# Side-chain substitutions in a minibinder against a Nudix hydrolase domain protein

The target was a Nudix hydrolase domain-containing protein from Ascomycota.

Target sequence: MASGSSSNRTMESRTGRSKQRYNSKGERLVAGVVPLTEDRLYVLLIQSTRRKGWVLPKGGWESDEECTEAAEREAWEEAGIVIRIDYDLGEVLDSRPPKKLSKDAPKALYHFYEAIVLSEEANWPEKHKRERQWFTYTQAKEALVDRPELLQALELCTMHRT

Starting binder sequence: MFKRILYMVIYELEDDGIPAKDFEEYLKEEYKENAKVVAKNEKEYKKLLDELEDFFKTKDFKEWLKE

This is the structural model for those sequences.
Amino acid sequence: MASGSSSNRTMESRTGRSKQRYNSKGERLVAGVVPLTEDRLYVLLIQSTRRKGWVLPKGGWESDEECTEAAEREAWEEAGIVIRIDYDLGEVLDSRPPKKLSKDAPKALYHFYEAIVLSEEANWPEKHKRERQWFTYTQAKEALVDRPELLQALELCTMHRT
Amino acid sequence: MFKRILYMVIYELEDDGIPAKDFEEYLKEEYKENAKVVAKNEKEYKKLLDELEDFFKTKDFKEWLKE
Repeated sequence: MASGSSSNRTMESRTGRSKQRYNSKGERLVAGVVPLTEDRLYVLLIQSTRRKGWVLPKGGWESDEECTEAAEREAWEEAGIVIRIDYDLGEVLDSRPPKKLSKDAPKALYHFYEAIVLSEEANWPEKHKRERQWFTYTQAKEALVDRPELLQALELCTMHRT
Repeated sequence: MFKRILYMVIYELEDDGIPAKDFEEYLKEEYKENAKVVAKNEKEYKKLLDELEDFFKTKDFKEWLKE
């Protein structure tokens, strides 16, 4: 059976977006996570090393995985964390105005899970283009002020509101 | 399926806030990785790359780079 080591995780992000799932409205299905410390005092956010702008770990849900598996994979690829999903937080539509170059792209429908971070690994697939940082609730709310869909996920989670 | 792949990558790069100076480099890398997986043969792959180069020549992209 499995050797059961987190060191067996892939160091490459997935490619081949032809496996991307869409719903009957044509919306792109995205899995995401609200990753908390075990005491639920802090949430992990990530950002590109090229700009300021914190977000929750998230990415496309592909045809060969369950939605929770996609959430776990994206948490690993983007944030270098191993998680235990505790709660299904439901769906949030990205209703932001279209951006200039991607104005014809399907809207994203996010499905978020609350999770406890079991470990943070020092090396992970997207370390070269991502930073990660722990935030209190108040800090995260401010950091996500321009992302109402991510704020909604934060508001649904059970973290302590400090 | 050029447009779907192209626009999904563009959406993600815009969502991540990749600045204009790095956008072309990141788009080329991400799109080529996807094109390698979806192309059935070398001819189809080269066609997909040509479509990306045509996108870089569009007025919308050139105007975006100036902003």

None of these binders was made or assayed, and all structures and binding effects are computed predictions.

## Helix contacts with the target's Leu101 and Arg17 loops

The first step changed Ile10 to Ala in the binder's first helix, where the isoleucine lay against target Leu101 and Ser102. This variant was expected to bind more weakly than the starting design, which remained the template for further mutations. Its position on the target was uncertain, but alanine probably left a gap beside Leu101.

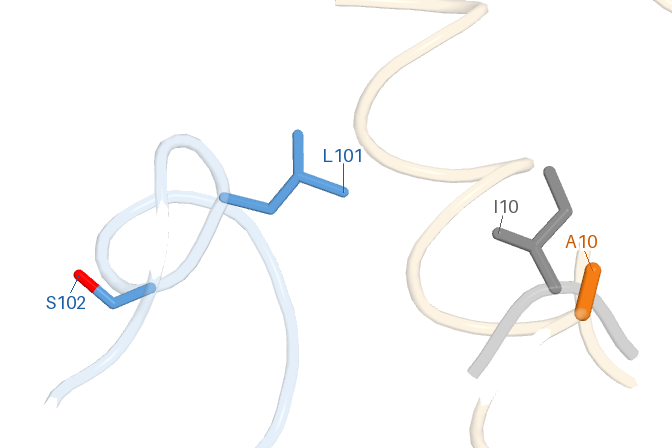
Ile10 to Ala near target Leu101 and Ser102, with the old side chain in gray, the new one in orange and target residues in blue. Only one of the repeated predictions is pictured each time, with dashes for its possible hydrogen bonds; a bond that most other predictions lack is treated as absent in the text.

Met8 to Leu altered a first-helix residue that touched target Arg17, Gln20 and Arg28. With this mutation, the predicted complex was tighter, and the variant became the template. Leu8 rested on target Arg28, and binder Ile5 gained a contact with target Ser18. Leucine has fewer rotatable bonds than methionine and may have cost less to fix in place.

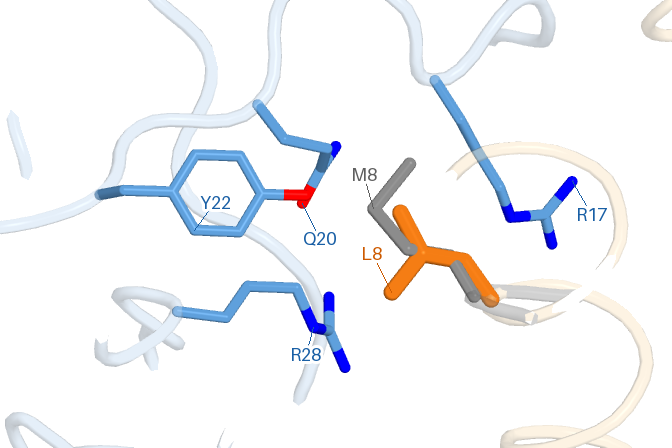
Met8 to Leu, with target Arg17, Gln20, Tyr22 and Arg28.

In the fourth helix, Trp64 to Tyr replaced a ring that contacted target Lys100 and Leu101. Swapped into the template, the change boosted modelled binding and was carried forward. Tyr64 touched only Leu101 in this model. The smaller ring may have fitted better, although the contacts did not show why.

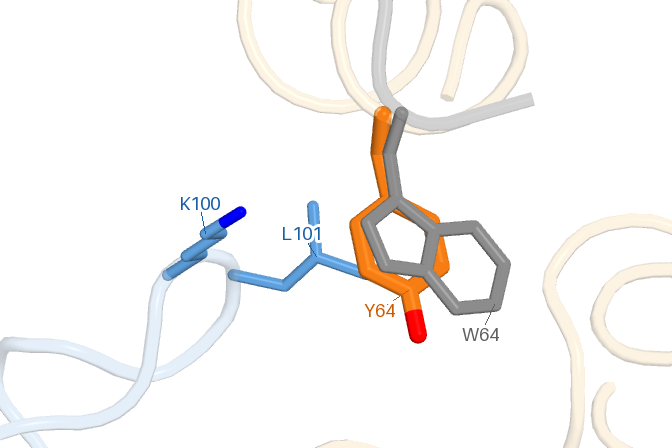
Trp64 to Tyr, with target Lys100 and Leu101.

Val37 to Ser changed a second-helix residue lying against target Gly16. Calculations indicated that the mutation was roughly neutral toward complex formation, and it was not adopted. Ser37 met target Thr15 and hydrogen-bonded to it, and binder Tyr64 reached target Lys100. Losses may have offset these gains: binder Met1 and Phe2 no longer packed against target Tyr22, and the backbone of binder Gly17 lost its hydrogen bond to target Arg51.

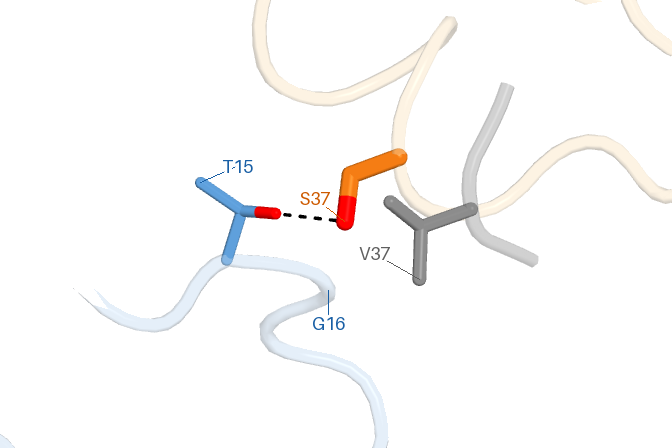
Val37 to Ser, with target Thr15 and Gly16.

The next step was Glu14 to Asn. This first-helix glutamate lay against target Lys99 and Leu101, and hydrogen-bonded to the backbone of Lys100, Leu101 and Ser102 and to the Ser102 side chain. Predicted affinity worsened sharply, and Glu14 stayed. The variant could not be placed reliably. A shorter, neutral amide probably could not replace a carboxylate accepting hydrogen bonds along this loop.

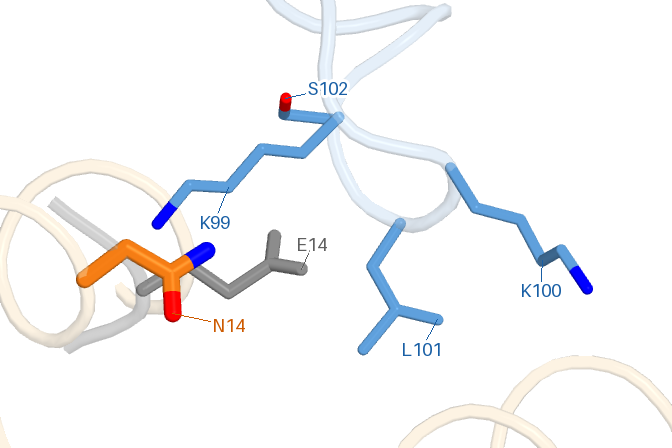
Glu14 to Asn, with target Lys99, Lys100, Leu101 and Ser102.

Glu14 to Arg put a long, positive side chain in place of the same loop-binding glutamate. The modelled interface bound far worse, so the template was unchanged. No dependable structure of the complex emerged. Arginine donates hydrogen bonds where glutamate accepts them, and its charge was probably unwelcome near target Lys99 and Lys100.

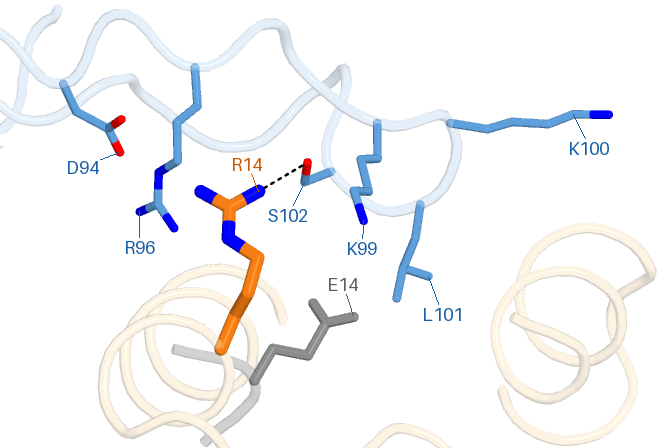
Glu14 to Arg, with target Asp94, Arg96 and Lys99 through Ser102.

Leu8 to Met restored the starting residue at a position that, in the current template, touched target Arg17, Gln20 and Arg28. Binding was expected to be much weaker than the template's, and leucine was retained. Met8 contacted Gln20 and Arg28 but not Arg17. Binder Met1 and Phe2 lost their packing against target Tyr22, and Phe2 also left target Ala105, while binder Arg4, Ile10 and Asp15 gained contacts. Leucine may therefore have helped seat the binder's N-terminus.

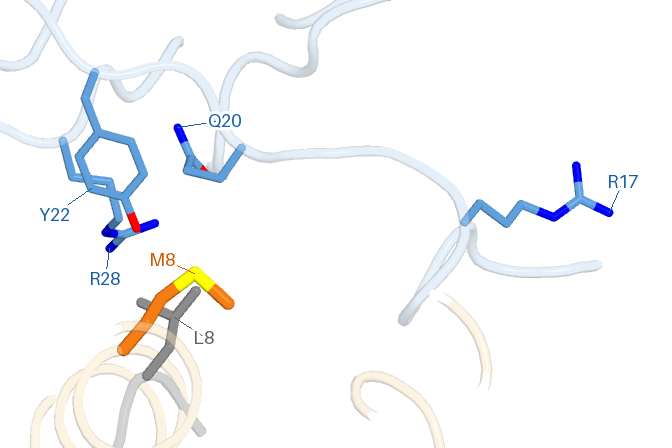
Leu8 to Met, with target Arg17, Gln20, Tyr22 and Arg28.

## The second helix beside target Leu101 and Arg50

Phe23 to Tyr added a hydroxyl to a binder ring that rested against target Leu101. When it was introduced, the computed complex was much weaker, and Phe23 was kept. The new contacts could not be assigned with confidence. The hydroxyl may have been crowded, or buried without a partner, among the nonpolar side chains around Leu101.

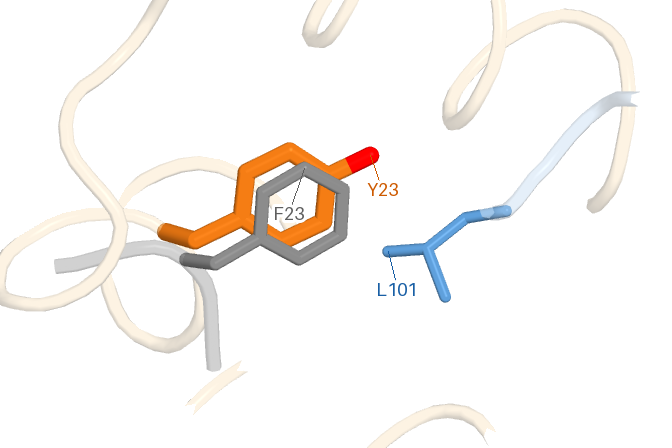
Phe23 to Tyr, with target Leu101.

Asp22 to Glu lengthened a binder side chain that lay against target Arg50 and formed a salt bridge with it. Placed in the template, the mutation strengthened predicted binding and was carried forward. Glu22 only grazed Arg50. Binder Phe2 gained contact with target Arg28 and binder Tyr64 with target Lys100, while binder Tyr11 lost a hydrogen bond to target Asp94. The benefit was probably indirect, perhaps reflecting glutamate's greater preference for helices.

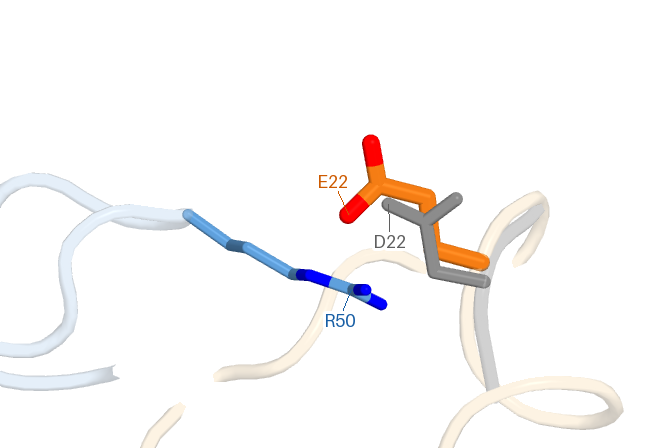
Asp22 to Glu, with target Arg50.

One turn along the helix, Tyr26 to Trp enlarged a ring that leaned on target Arg50. Calculations indicated that this strongly disfavored complex formation, and the template stood. Trp26 still met Arg50, and binder Asp15 gained packing against target Lys99. However, binder Asn34 lost its hydrogen bond to the backbone of target Gly16, binder Val38 left that glycine, and binder Phe2 left target Arg28. The bulkier ring may have shifted the binder on the target.

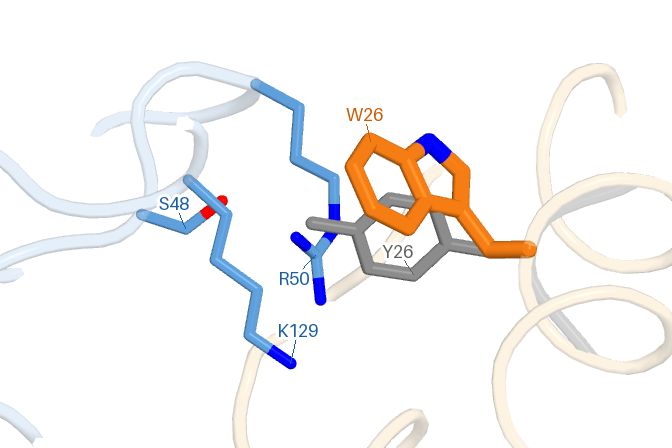
Tyr26 to Trp, with target Ser48, Arg50 and Lys129.

## The binder's termini and the edge of the interface

Phe2 to Arg changed the N-terminal loop, where phenylalanine contacted target Arg28, Ala105 and Pro106 and its backbone hydrogen-bonded to target Tyr22. Computed affinity fell steeply, and the mutation was set aside. Arg2 made only marginal contact with target Asp104, and binder Met1 came away from Tyr22. The phenyl ring had probably anchored this end of the chain in a way that a charged group beside Arg28 could not.

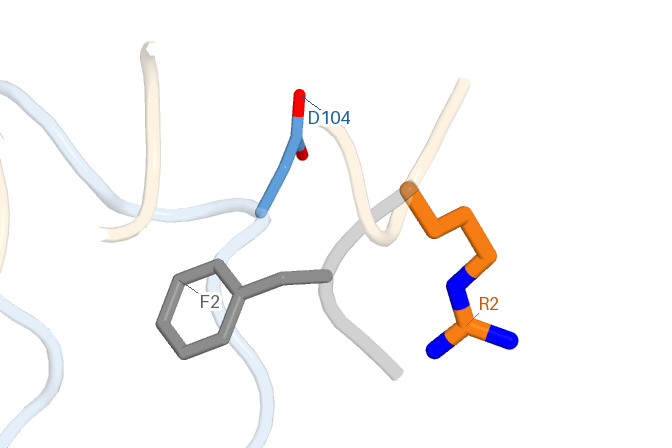
Phe2 to Arg, with target Asp104 and the old binder laid onto the new pose.

At the other terminus, Glu67 to Arg reversed the charge of a residue that touched target Lys100 and formed a salt bridge with it. The interface was predicted to bind far worse, and Glu67 remained. Arg67 placed a positive charge near Lys100. Binder Phe61 and Tyr64 lost contact with target Leu101 and Lys100, respectively, although binder Asp15 gained packing against target Lys99. Repulsion probably loosened the fourth helix from this loop.

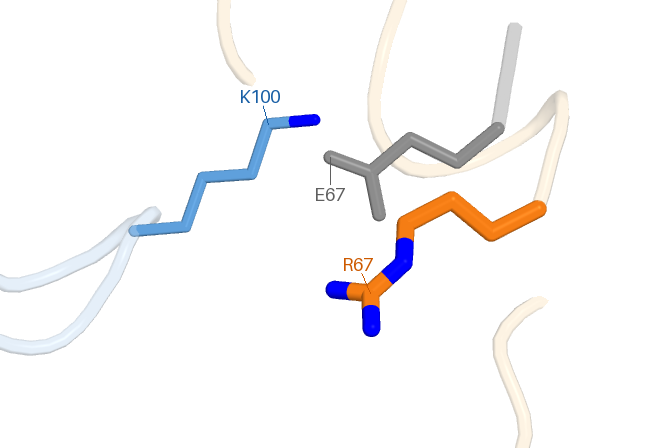
Glu67 to Arg, with target Lys100.

Val9 to Asn altered a first-helix residue with no persistent target contact. Expected binding was far weaker than that of the template, which was retained. The bound arrangement was unresolved, so contacts offered no explanation. Asparagine is polar and a poor helix former, and it may have disturbed the binder's own fold.

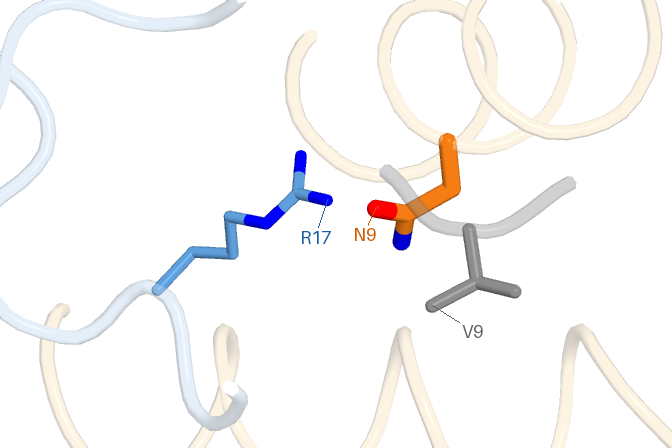
Val9 to Asn, with target Arg17.

Met1 to Arg replaced the binder's first residue, which lay against target Tyr22. With arginine there, the modelled complex was much weaker, and Met1 was kept. The variant had no well-defined placement. It may have lost nonpolar packing on the tyrosine ring while adding positive charge near an already basic surface.

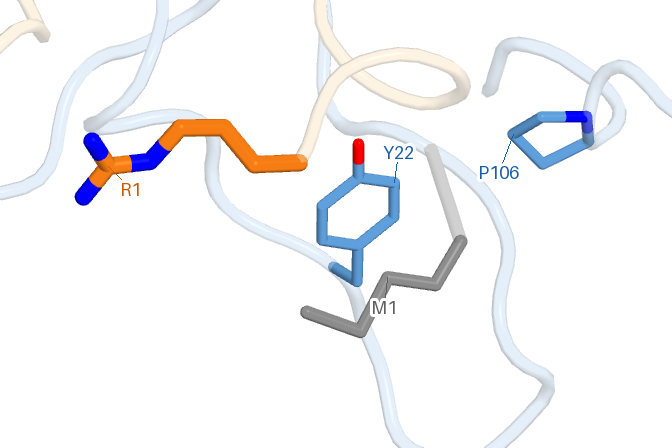
Met1 to Arg, with target Tyr22 and Pro106 and the variant laid onto the earlier design's pose.

## The first helix and the loop that follows it

Gly17 to Pro changed a binder loop residue whose backbone hydrogen-bonded to target Arg51. Swapped into the template, proline severely impaired predicted binding and was not retained. The model gave no trustworthy view of the new contacts. Glycine can adopt backbone angles that proline cannot, and the turn after the first helix may have required them.

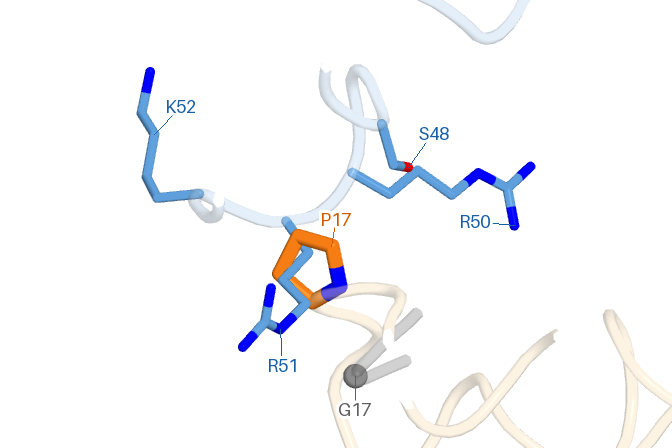
Gly17 to Pro, with target Ser48, Arg50, Arg51 and Lys52 and the variant laid onto the earlier design's pose.

Ile10 to Leu moved the branch point of a side chain that touched target Leu101 in the template. According to the calculations, the mutation strongly disfavored complex formation, and isoleucine stayed. How the variant sat on the target was unclear. Together with the alanine result, this suggested that the position depended on isoleucine's shape as well as its nonpolar character.

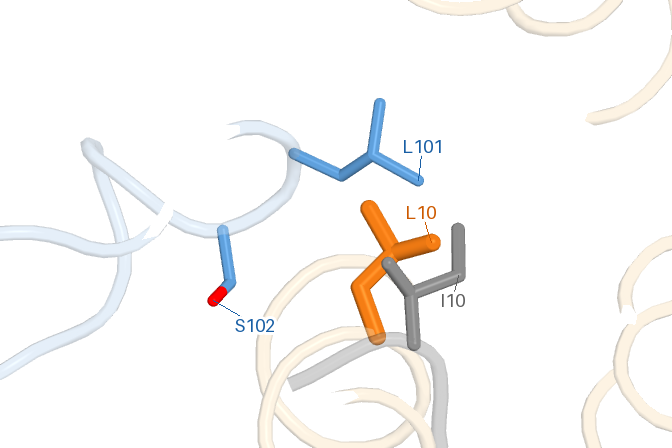
Ile10 to Leu, with target Leu101 and Ser102.

Asp16 to Glu extended the residue at the end of the first helix, whose backbone hydrogen-bonded to target Arg51. Predicted affinity worsened, and the template kept Asp16. Glu16 lacked that bond and only brushed target Arg51 and Arg130. Because the charge was unchanged, the shorter side chain probably suited the local geometry better.

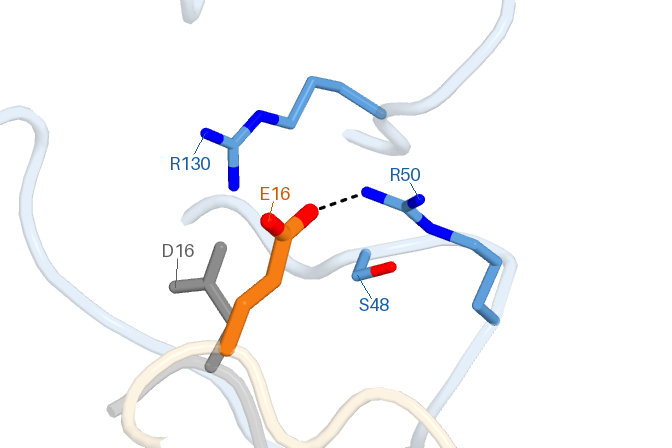
Asp16 to Glu, with target Ser48, Arg50 and Arg130.

Pro19 to Glu introduced an acid at a loop position that made only glancing contact with target Arg50. The modelled interface bound about as well as before, and the template was left unchanged. Glu19 likewise scarcely reached Arg50. Binder Glu30 gained a salt bridge with target Arg17, which binder Asn34 also touched. Binder Val38 left target Gly16, and binder Asp15 was no longer near the like charge of target Asp94. Position 19 was probably too peripheral to matter much.

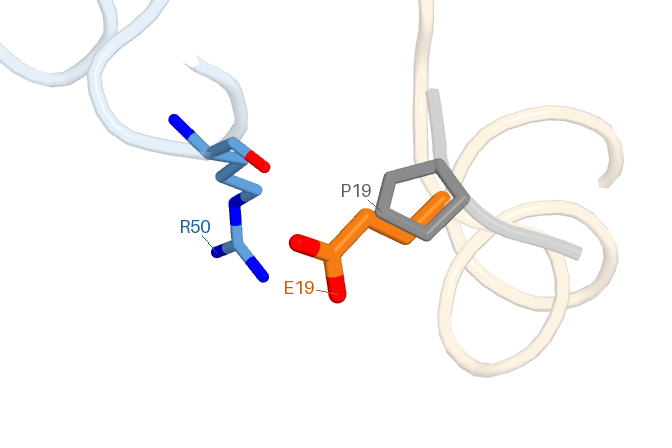
Pro19 to Glu, with target Arg50.

Glu14 to Asp shortened by one methylene the binder side chain that hydrogen-bonded along target Lys100, Leu101 and Ser102. Binding was expected to be far weaker than the template's, and glutamate was kept. The complex could not be modelled with confidence. Alongside the asparagine and arginine results, this implied that the loop required both a carboxylate and glutamate's reach.

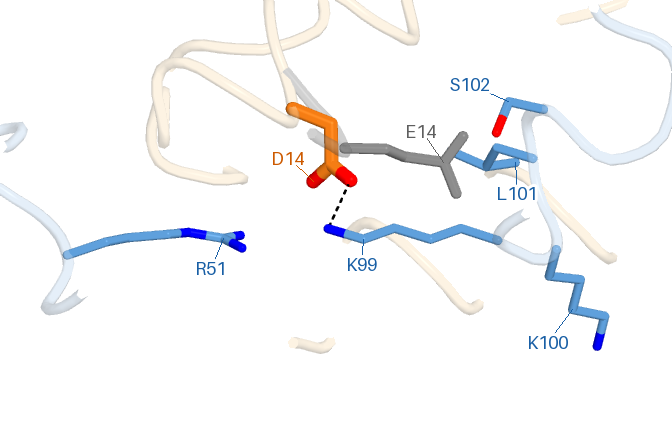
Glu14 to Asp, with target Arg51 and Lys99 through Ser102.

## The interface as a whole

The best design of the series combined Met8 to Leu, Asp22 to Glu and Trp64 to Tyr. It was predicted to bind far better than the starting design, and its interface was modelled with confidence.

Final binder sequence: MFKRILYLVIYELEDDGIPAKEFEEYLKEEYKENAKVVAKNEKEYKKLLDELEDFFKTKDFKEYLKE

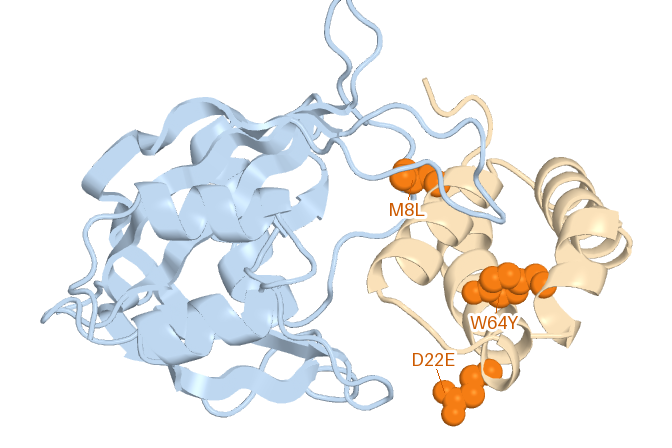
The whole final complex, with the target in pale blue, the binder in pale orange and the side chains that differ from the start as orange spheres.

The predictions favored a binder that enclosed target Leu101 with Ile10 and the aromatic rings of Phe23, Phe55, Phe61 and Tyr64, while Glu14 hydrogen-bonded to the backbone of the same loop. They also favored nonpolar residues at binder positions 1, 2 and 8: methionine against target Tyr22, phenylalanine against target Arg28, Ala105 and Pro106, and leucine against target Arg17 and Gln20.

The target's basic surface was matched by binder acids. Glu67 paired with target Lys100, Glu12 with Arg17, Glu30 with Lys129, Asp60 with Lys103, and Asp15 with Lys58, Arg96, Lys99 and Arg147, although only Glu67 among these was varied. The preferred acid depended on position, with glutamate favored at 14 and 22 and aspartate at 16.

Serine at binder position 37 and glutamate at 19 were tolerated without clear gain. The predictions argued against arginine at 1, 2, 14 or 67, larger aromatic side chains at 23 or 26, asparagine at 9 and proline at 17, and against even conservative replacements of Ile10 and Glu14.